# Interface changes in a minibinder against a UPF0033 domain-containing protein

The target was a UPF0033 domain-containing protein from a Gammaproteobacteria bacterium.

Target sequence: MKIENTLDASGLECPLPLLKTKLELSKMSKDQIIKVISTDPTSEEDFKAFERMSGNVILAIEKKEEKYFYLIQKKND

Starting binder sequence: QNLIEYLEKLFKEFENQKNKLSKDELKKIMKKFMQIAEEIARKSPQIYYIIKAFRLLLNDDDDDYEFYQFFTRRFARFLFRVFKKEEKRKKKKQ

Structure prediction before any mutation:
């Protein structure tokens, strides 16, 4: 598994972690993976909604020491 | 105080018409939320980042209507949180 991009969104509140992720994904090619780091506890709900809405896929969610780590694979254009 | 009343009016307009708005009309509403954000940007450093990111989204016509609706709602919620924090801060001073 190759991670193309890492986005550290620590300290940022909803909707900024997701918005920045969407913008980074728009610059990426299909099947490339971004790792997103967030400290906002509401971010999981936002990223799951984004997955359902966009068709991009959350490959993994890890919660560790007040941080949320998302691996997201671009599936659409 | 006038900004919070305008924010409330704008959000009601958005929620009452969300399924009837064209993509262009939704973009106009998002720009109005951005104008409110610009007027209060000093109160939260994150507002500067959000304004910058939304400006990029507004310049890109490739995004789906669903994304604009999704982010518009969350942007409005963020602005309400900023105003609520300011109200609490002023009450603490008194």
């Amino acid at each position: 598994m190759k991670i193309e991009n890492t986005l550290d969104a620590s300290g940022l509140e909803c909707p900024l972690p997701l918005l920045k992720t969407k913008l980074e994904l728009s610059k990426m090619s299909k099947d490339q993976i971004i790792k997103v780091i967030s400290t906002d506890p509401t971010s999981e709900e936002d990223f799951k909604a984004f997955e359902r809405m966009s068709g991009n896929v959350i490959l993994a969610i890890e919660k560790k020491e007040e941080k949320y780590f998302y691996l997201i694979q671009k599936k659409n254009d | 105080q006038n900004l919070i009343e305008y924010l409330e009016k704008l959000f009601k307009e958005f929620e009452n018409q969300k399924n009837k708005l064209s993509k262009d009309e939704l973009k106009k509403i998002m720009k109005k939320f951005m104008q409110i954000a610009e007027e209060i940007a000093r109160k939260s450093p994150q507002i500067y980042y959000i304004i910058k990111a939304f400006r990029l989204l507004l310049n890109d016509d490739d995004d789906d209507y669903e994304f604009y609706q999704f982010f518009t709602r969350r942007f409005a919620r963020f602005l309400f949180r900023v105003f609520k924090k300011e109200e609490k801060r002023k009450k603490k001073k008194q």

All structures and changes in binding described here were computed predictions, not laboratory measurements.

## Binder helices 3 and 4

Trial 1 introduced A53D+R74K, and by the model's reckoning the variant was a far stronger binder than the starting design. In binder helix 3, Ala53 had touched only target Leu19, whereas Asp53 also reached Leu23 and formed a salt bridge with Lys20. In helix 4, Lys74 kept the arginine's salt bridge to target Asp46 and added one to Glu45. Better charge pairing probably contributed, although neither change was tested alone. The variant became the reference, the design on which further changes were made and against which they were compared.

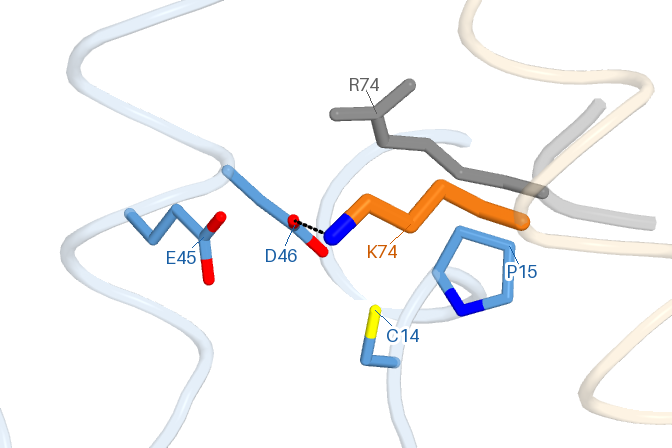
R74K, with the old side chain in gray, the new one in orange, and target Cys14, Pro15, Glu45 and Asp46 in blue. Only one of the repeated predictions is pictured each time, with dashes for its possible hydrogen bonds; only those that persist from model to model count as bonds in the text.

Trial 2, F70Y+F71M, registered as a predicted regression from the reference. In binder helix 4, Tyr70 kept the phenylalanine's contacts and added a hydrogen bond to target Asp46, while Met71 touched target Leu18 as well as Pro15 and Leu19. Elsewhere, binder Gln46 lost its hydrogen bonds to target Glu13. That loss may have outweighed the local gains, but it could not be assigned to either change.

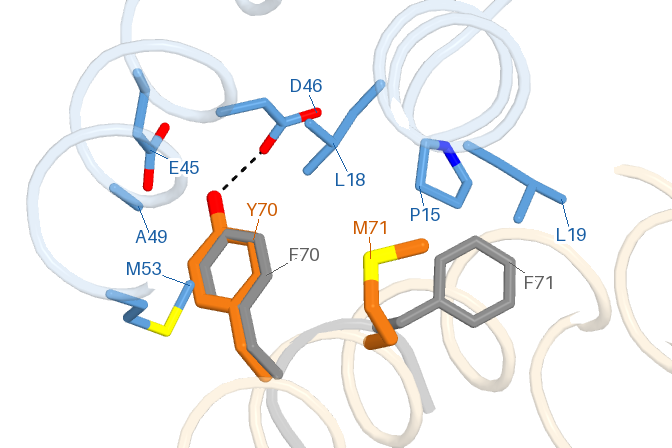
F70Y+F71M with target Pro15, Leu18, Leu19, Asp46, Ala49 and Met53.

Taken together, the changes of trial 3, D64E+E66R+K74Q, were predicted to make binding far weaker than in the reference. In the binder's loop, Glu64 lost the aspartate's salt bridge to target Lys22. In helix 4, neutral Gln74 stayed against target Pro15 but gave up the bridges to Glu45 and Asp46, while Arg66 kept the contact with target Met53. Binder Gln46 again lost its hydrogen bonds. The missing charge pairs offered a plausible explanation.

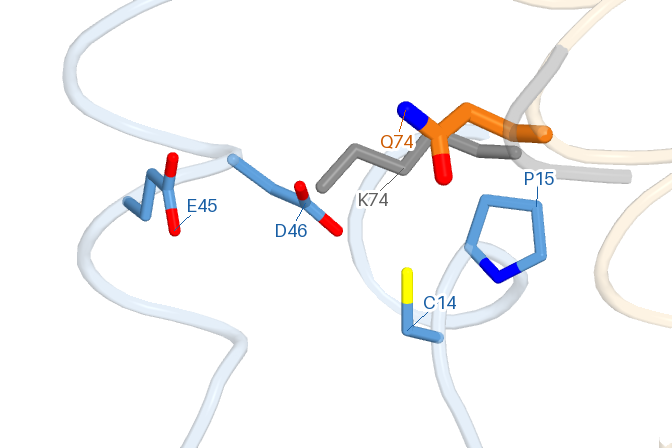
K74Q with target Cys14, Pro15, Glu45 and Asp46.

Due to L57F, the change in trial 4, the modelled interaction was undermined. Phe57 in binder helix 3 lay against target Leu19 and Lys22, just as leucine had. Nearby, binder Asp53 lost contact with target Leu19, and binder Leu56 with target Leu23. The larger, more rigid ring found no new partner and may have held its neighbours away from the target helix.

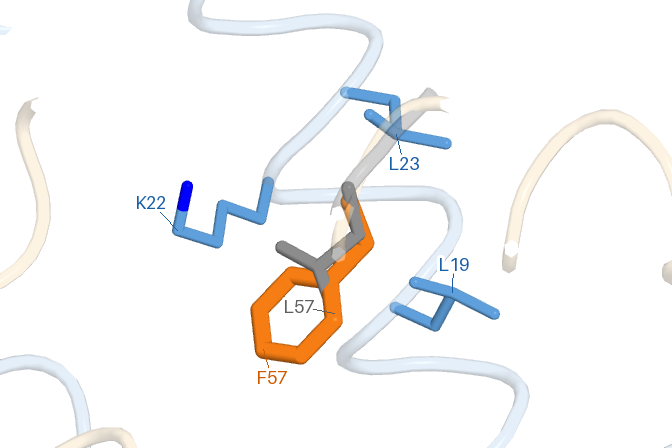
L57F with target Leu19, Lys22 and Leu23.

In trial 5, the binder with D61H+E66R+F75E was predicted to underperform the reference by a wide margin. The model could not place it reliably, so its contacts were unknown. In the reference, binder Asp61 in the loop had no stable partner, while in helix 4, Glu66 touched target Met53 and Phe75 covered target Pro15 and Leu16. A carboxylate against that last, nonpolar patch would be costly to desolvate, making F75E a reasonable but unproven suspect.

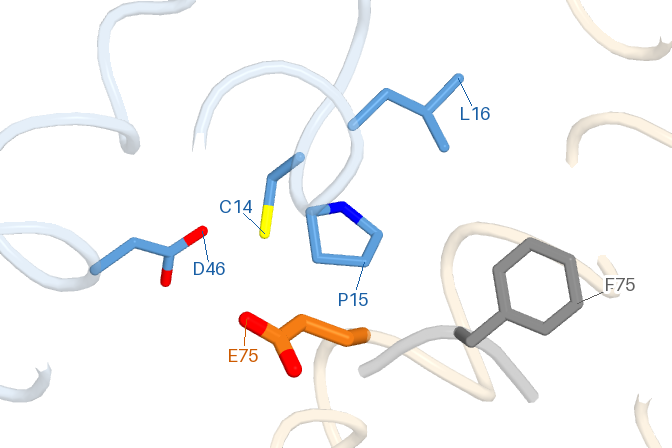
F75E, laid onto the earlier design's pose, with target Cys14, Pro15, Leu16 and Asp46.

## The surface around target Lys22, Asp46 and Phe50

In trial 6, F67E appeared to impair predicted binding. Phe67 in binder helix 4 had rested against target Leu18, Lys22 and Phe50. Glu67 instead formed a salt bridge with Lys22 and touched target Ser54, and binder Gln46 lost its hydrogen bonds to target Glu13. The new charge pair apparently did not compensate for removing an aromatic ring from a largely hydrophobic site.

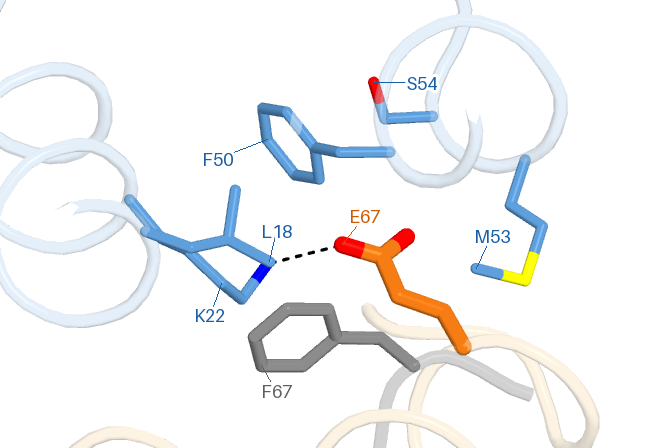
F67E with target Leu18, Lys22, Phe50, Met53 and Ser54.

Trial 7 made the single change D64W, which the model rated a far weaker binder than the reference. Asp64 in the binder's loop had paired with target Lys22, and the tryptophan variant had no dependable binding position. Loss of the charge, the bulk of the indole or an altered loop shape could each have been responsible.

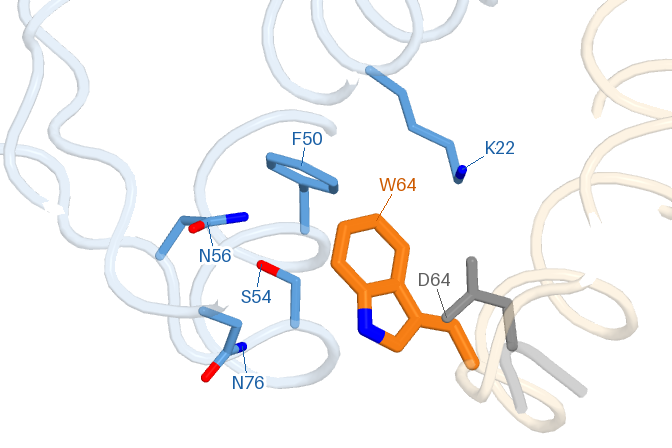
D64W with target Lys22, Phe50, Ser54, Asn56 and Asn76.

Trial 8, F54V+F67R+F70Y, came out as a large computed regression from the reference, and the geometry of the complex was uncertain. Beforehand, Phe54 in binder helix 3 had only grazed target Leu19, whereas binder Phe67 and Phe70 had covered the patch around target Leu18, Phe50 and Met53. Arg67 would remove an aromatic ring and bring a positive charge near target Lys22. This was a possible cause, although the three changes were not separated.

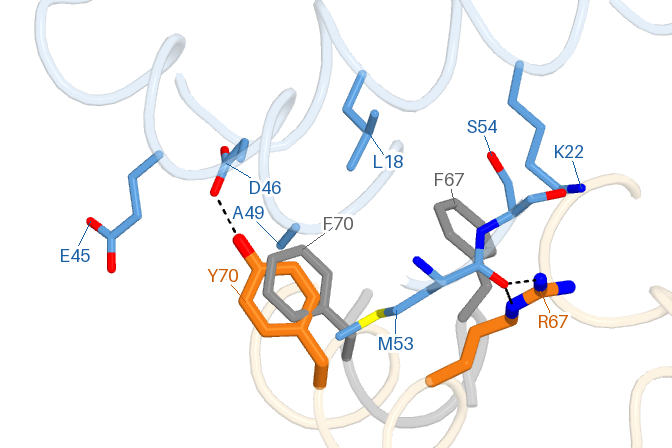
F67R+F70Y with target Leu18, Lys22, Asp46, Ala49, Met53 and Ser54.

Taken alone in trial 9, F70Y gave a variant expected to bind more tightly than the reference. Binder Tyr70 preserved the ring's contacts with target Leu18, Asp46, Ala49 and Met53 and added a hydrogen bond to Asp46, with nothing lost elsewhere. Tyrosine seemed to suit this boundary between nonpolar and acidic surface, which suggested that its companion changes had caused the declines in trials 2 and 8. This variant became the reference.

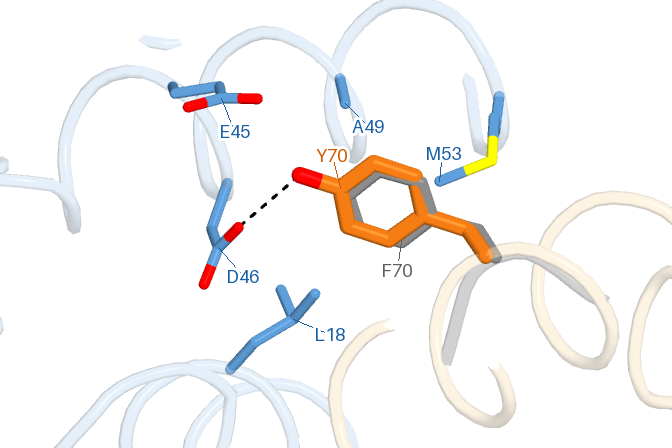
F70Y with target Leu18, Glu45, Asp46, Ala49 and Met53.

## The target's Glu13 loop and adjoining helix

With Q46N+Y70F in trial 10, the predicted interaction was severely undermined. Gln46 in binder helix 3 had touched target Leu12, Glu13 and Leu16 and formed hydrogen bonds to the backbone and side chain of Glu13. Asn46, shorter by one methylene, held no lasting contact, and binder Phe70 lost the hydrogen bond to target Asp46. The decline exceeded the gain from F70Y in trial 9, suggesting that glutamine's reach also mattered.

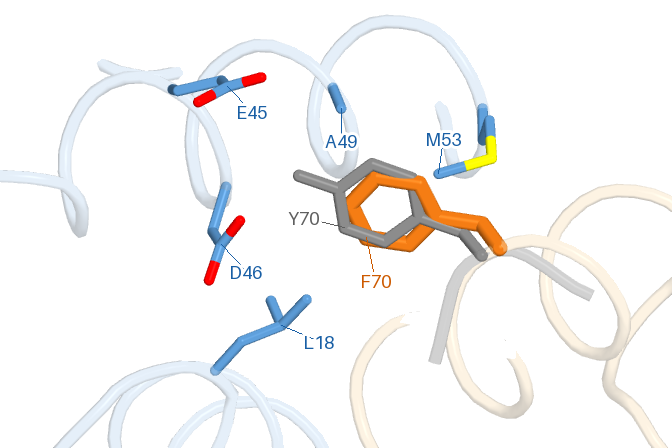
Y70F with target Leu18, Glu45, Asp46, Ala49 and Met53.

In trial 11, the binder with L56K+D60L+F78L was predicted to outbind the reference. In the binder's loop, Asp60 had lacked a stable partner, but Leu60 lay against target Lys22, Leu23 and Ser26. Lys56 in helix 3 kept the contact with target Leu23, and Leu78 in helix 4 added target Pro15 to the existing contacts with Glu13 and Leu16. Broader nonpolar coverage was a likely reason, though no single change could be credited. All three were carried forward in the new reference.

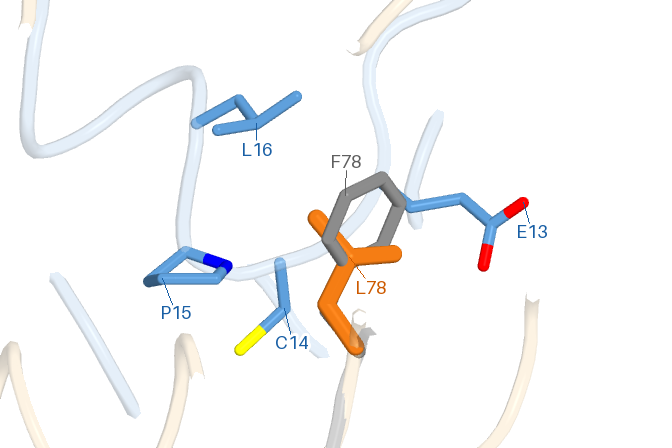
F78L with target Glu13, Cys14, Pro15 and Leu16.

In trial 12, F67E+V82Q appeared to impair modelled binding greatly. In binder helix 4, Glu67 paired with target Lys22 and touched Phe50, Met53 and Ser54, but lost the ring's contact with Leu18. Binder Gln82 merely brushed target Glu13, where valine had made no regular contact, and binder Gln46 lost its hold on Glu13. The pattern resembled trial 6, but the contacts did not explain the larger decline.

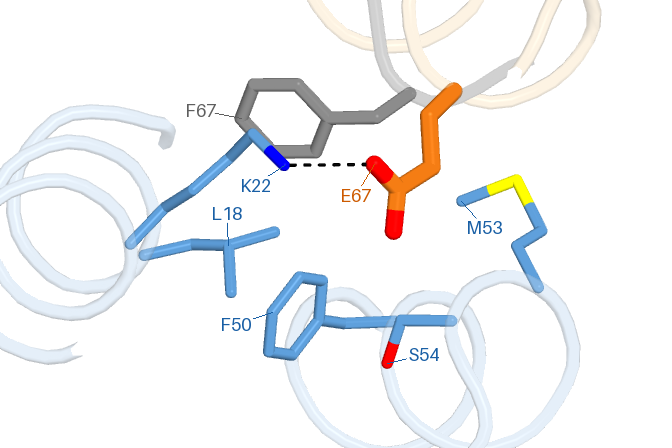
F67E beside target Leu18, Lys22, Phe50, Met53 and Ser54.

By the model's estimate, the D53Y variant of trial 13 was a weaker binder than the reference. Tyr53 in binder helix 3 lay along target Leu19, Lys20 and Leu23 but could not reproduce the aspartate's salt bridge to Lys20. Binder Gln46 shifted its contacts toward target Gly11 and Leu12, and binder Phe75 lost target Leu16. Position 53 therefore seemed better served by a small acid than by a large ring.

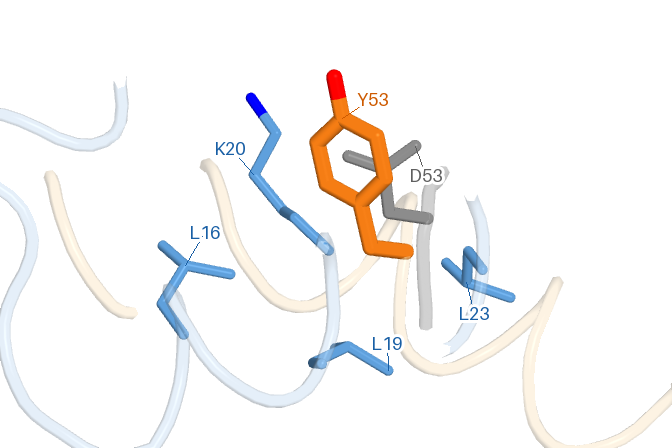
D53Y with target Leu16, Leu19, Lys20 and Leu23.

Trial 14, K85R, showed essentially no difference from the reference in predicted binding. Lysine and arginine at this position in binder helix 4 both formed a salt bridge with target Glu13, so either positive group seemed adequate. The reference retained Lys85.

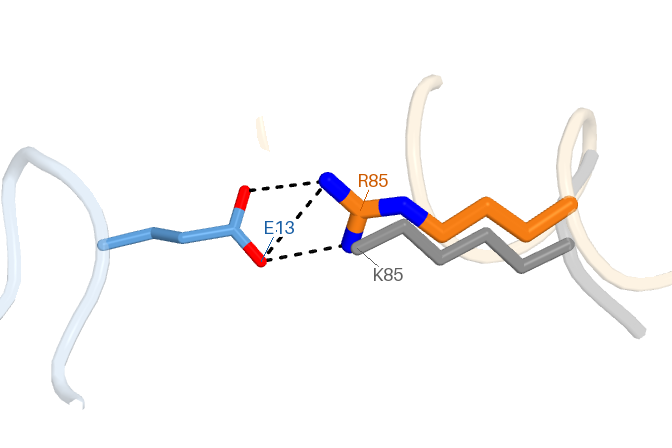
K85R with target Glu13.

## The hydrophobic centre and its margins

On its own in trial 15, F71M gave a variant expected to bind less tightly than the reference. Met71 in binder helix 4 kept the contacts with target Pro15 and Leu19 and added Leu18. However, binder Phe75 lost target Leu16, and binder Gln46 lost its hydrogen bond to the backbone of target Glu13. The rigid ring may have seated the binder better than flexible methionine, an interpretation that also fitted trial 2.

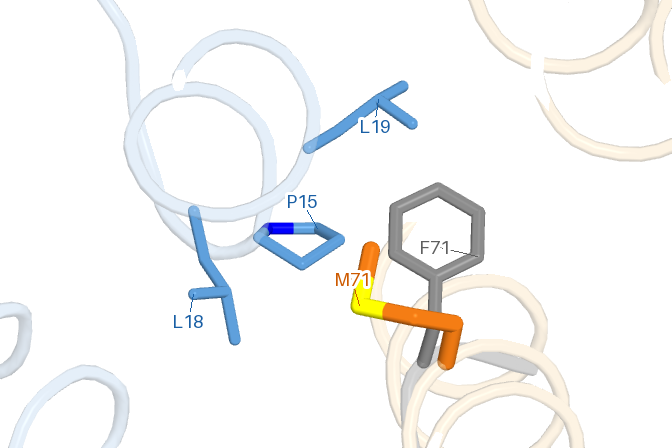
F71M with target Pro15, Leu18 and Leu19.

Owing to D64S+F71M+K93N in trial 16, the computed interaction was weakened. Ser64 in the binder's loop gave up the salt bridge to target Lys22 and only skimmed Met53. Binder Met71 made the same contacts as in trial 15, and binder Gln46 disengaged from target Glu13. Position 93, at the end of binder helix 4, had no stable partner before or after. Because F71M was unfavorable alone, any added cost of the other changes remained unclear.

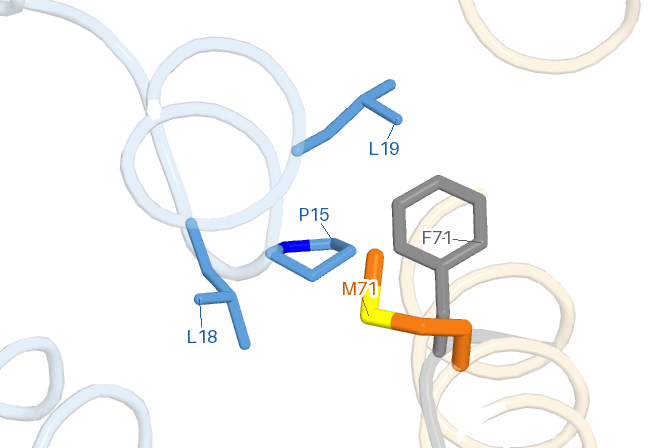
F71M beside target Pro15, Leu18 and Leu19.

In trial 17, the binder with Q46L+D62Q+R81F fell far short of the reference in predicted binding, and no trustworthy arrangement of the complex emerged. In the reference, binder Gln46 had hydrogen-bonded to target Glu13, and Asp62 in the binder's loop had paired with target Lys22. Arg81 in binder helix 4 had formed a salt bridge with Glu13 and a hydrogen bond to the backbone of target Cys14. Leucine and phenylalanine side chains cannot form such bonds, and glutamine has no charge, so the combined polar losses probably explained the result.

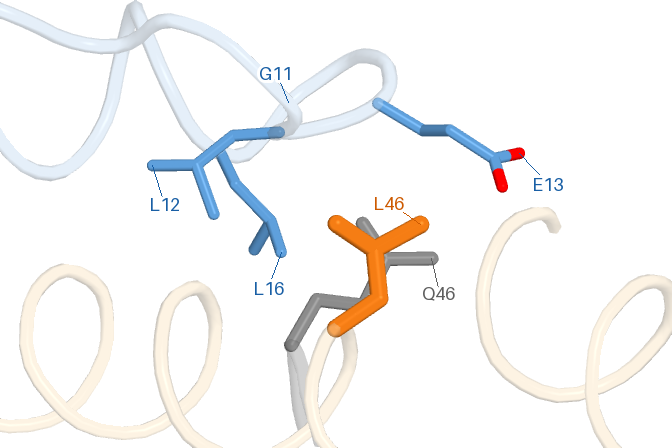
Q46L, laid onto the earlier design's pose, with target Gly11, Leu12, Glu13 and Leu16.

In trial 18, L10V+F67E appeared to reduce predicted binding. Position 10 in binder helix 1 made no persistent target contact with either side chain. Binder Glu67 again exchanged contact with target Leu18 for a salt bridge to Lys22, and binder Gln46 lost its bonds to target Glu13. The recurrence of this pattern supported a preference for a hydrophobic ring at position 67.

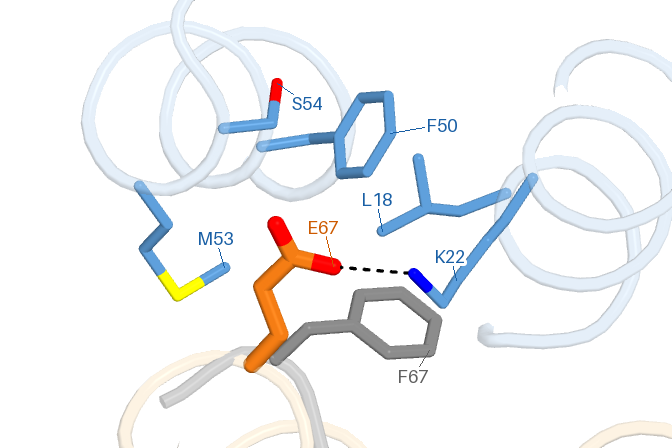
F67E among target Leu18, Lys22, Phe50, Met53 and Ser54.

By the model's reckoning, the P45R variant of trial 19 was about as good a binder as the reference. Although next to Gln46 in binder helix 3, neither Pro45 nor Arg45 engaged the target consistently, which probably accounted for the tolerance. The change was not carried forward.

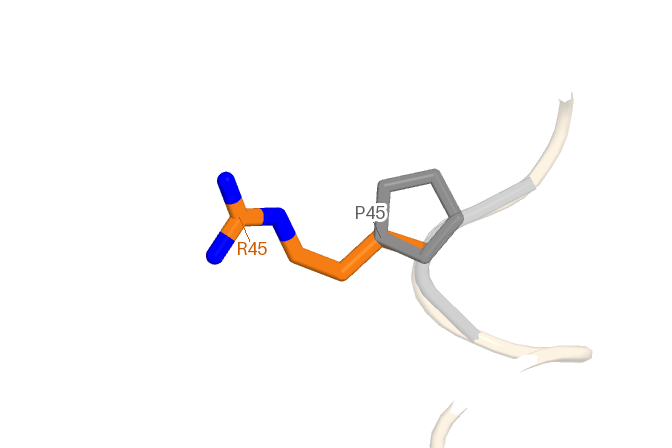
P45R, with no target residue close enough to be drawn.

## The whole interface

The best design was that of trial 11. It carried A53D+L56K+D60L+F70Y+R74K+F78L, had a confidently modelled interface, and was predicted to bind far better than the starting design.

Final binder sequence: QNLIEYLEKLFKEFENQKNKLSKDELKKIMKKFMQIAEEIARKSPQIYYIIKDFRKLLNLDDDDYEFYQYFTRKFARLLFRVFKKEEKRKKKKQ

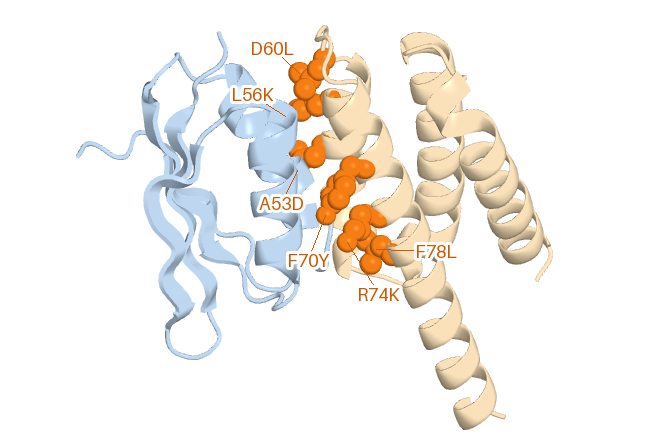
The final complex, with the target in pale blue, the binder in pale orange, and side chains that differ from the start as orange spheres.

The predictions favored a hydrophobic centre covering target Pro15, Leu16, Leu18, Leu19 and Phe50. On the binder, this meant phenylalanine at 67 and 71, supported by Ile50, Phe75 and Leu78. Tyrosine was preferred at binder position 70, where its hydroxyl could reach target Asp46. Binder Leu57 and Leu60 extended the coverage toward target Lys22 and Leu23, although Leu60 and Leu78 were tested only together with Lys56.

Around that centre, the predictions favored complementary polar groups. Binder acids faced the target's lysines, with Asp53 at Lys20, and Asp62 and Asp64 at Lys22. Binder bases faced the target's acids, with Lys74 at Glu45 and Asp46, and Arg81 and either lysine or arginine at position 85 beside Glu13. Binder Gln46 supplied hydrogen bonds to target Glu13 that were lost in many poorer variants, even when the change lay elsewhere.

The predictions argued against glutamate at binder position 67, methionine at 71, and bulky aromatics at 53, 57 or 64. On the weaker evidence of combined changes, they also disfavored replacing Gln46, removing the charge at 74 or 81, and introducing Arg67 or Glu75. Overall, they favored new contacts that left the central rings, the surrounding salt bridges and the hydrogen bonds to target Glu13 in place.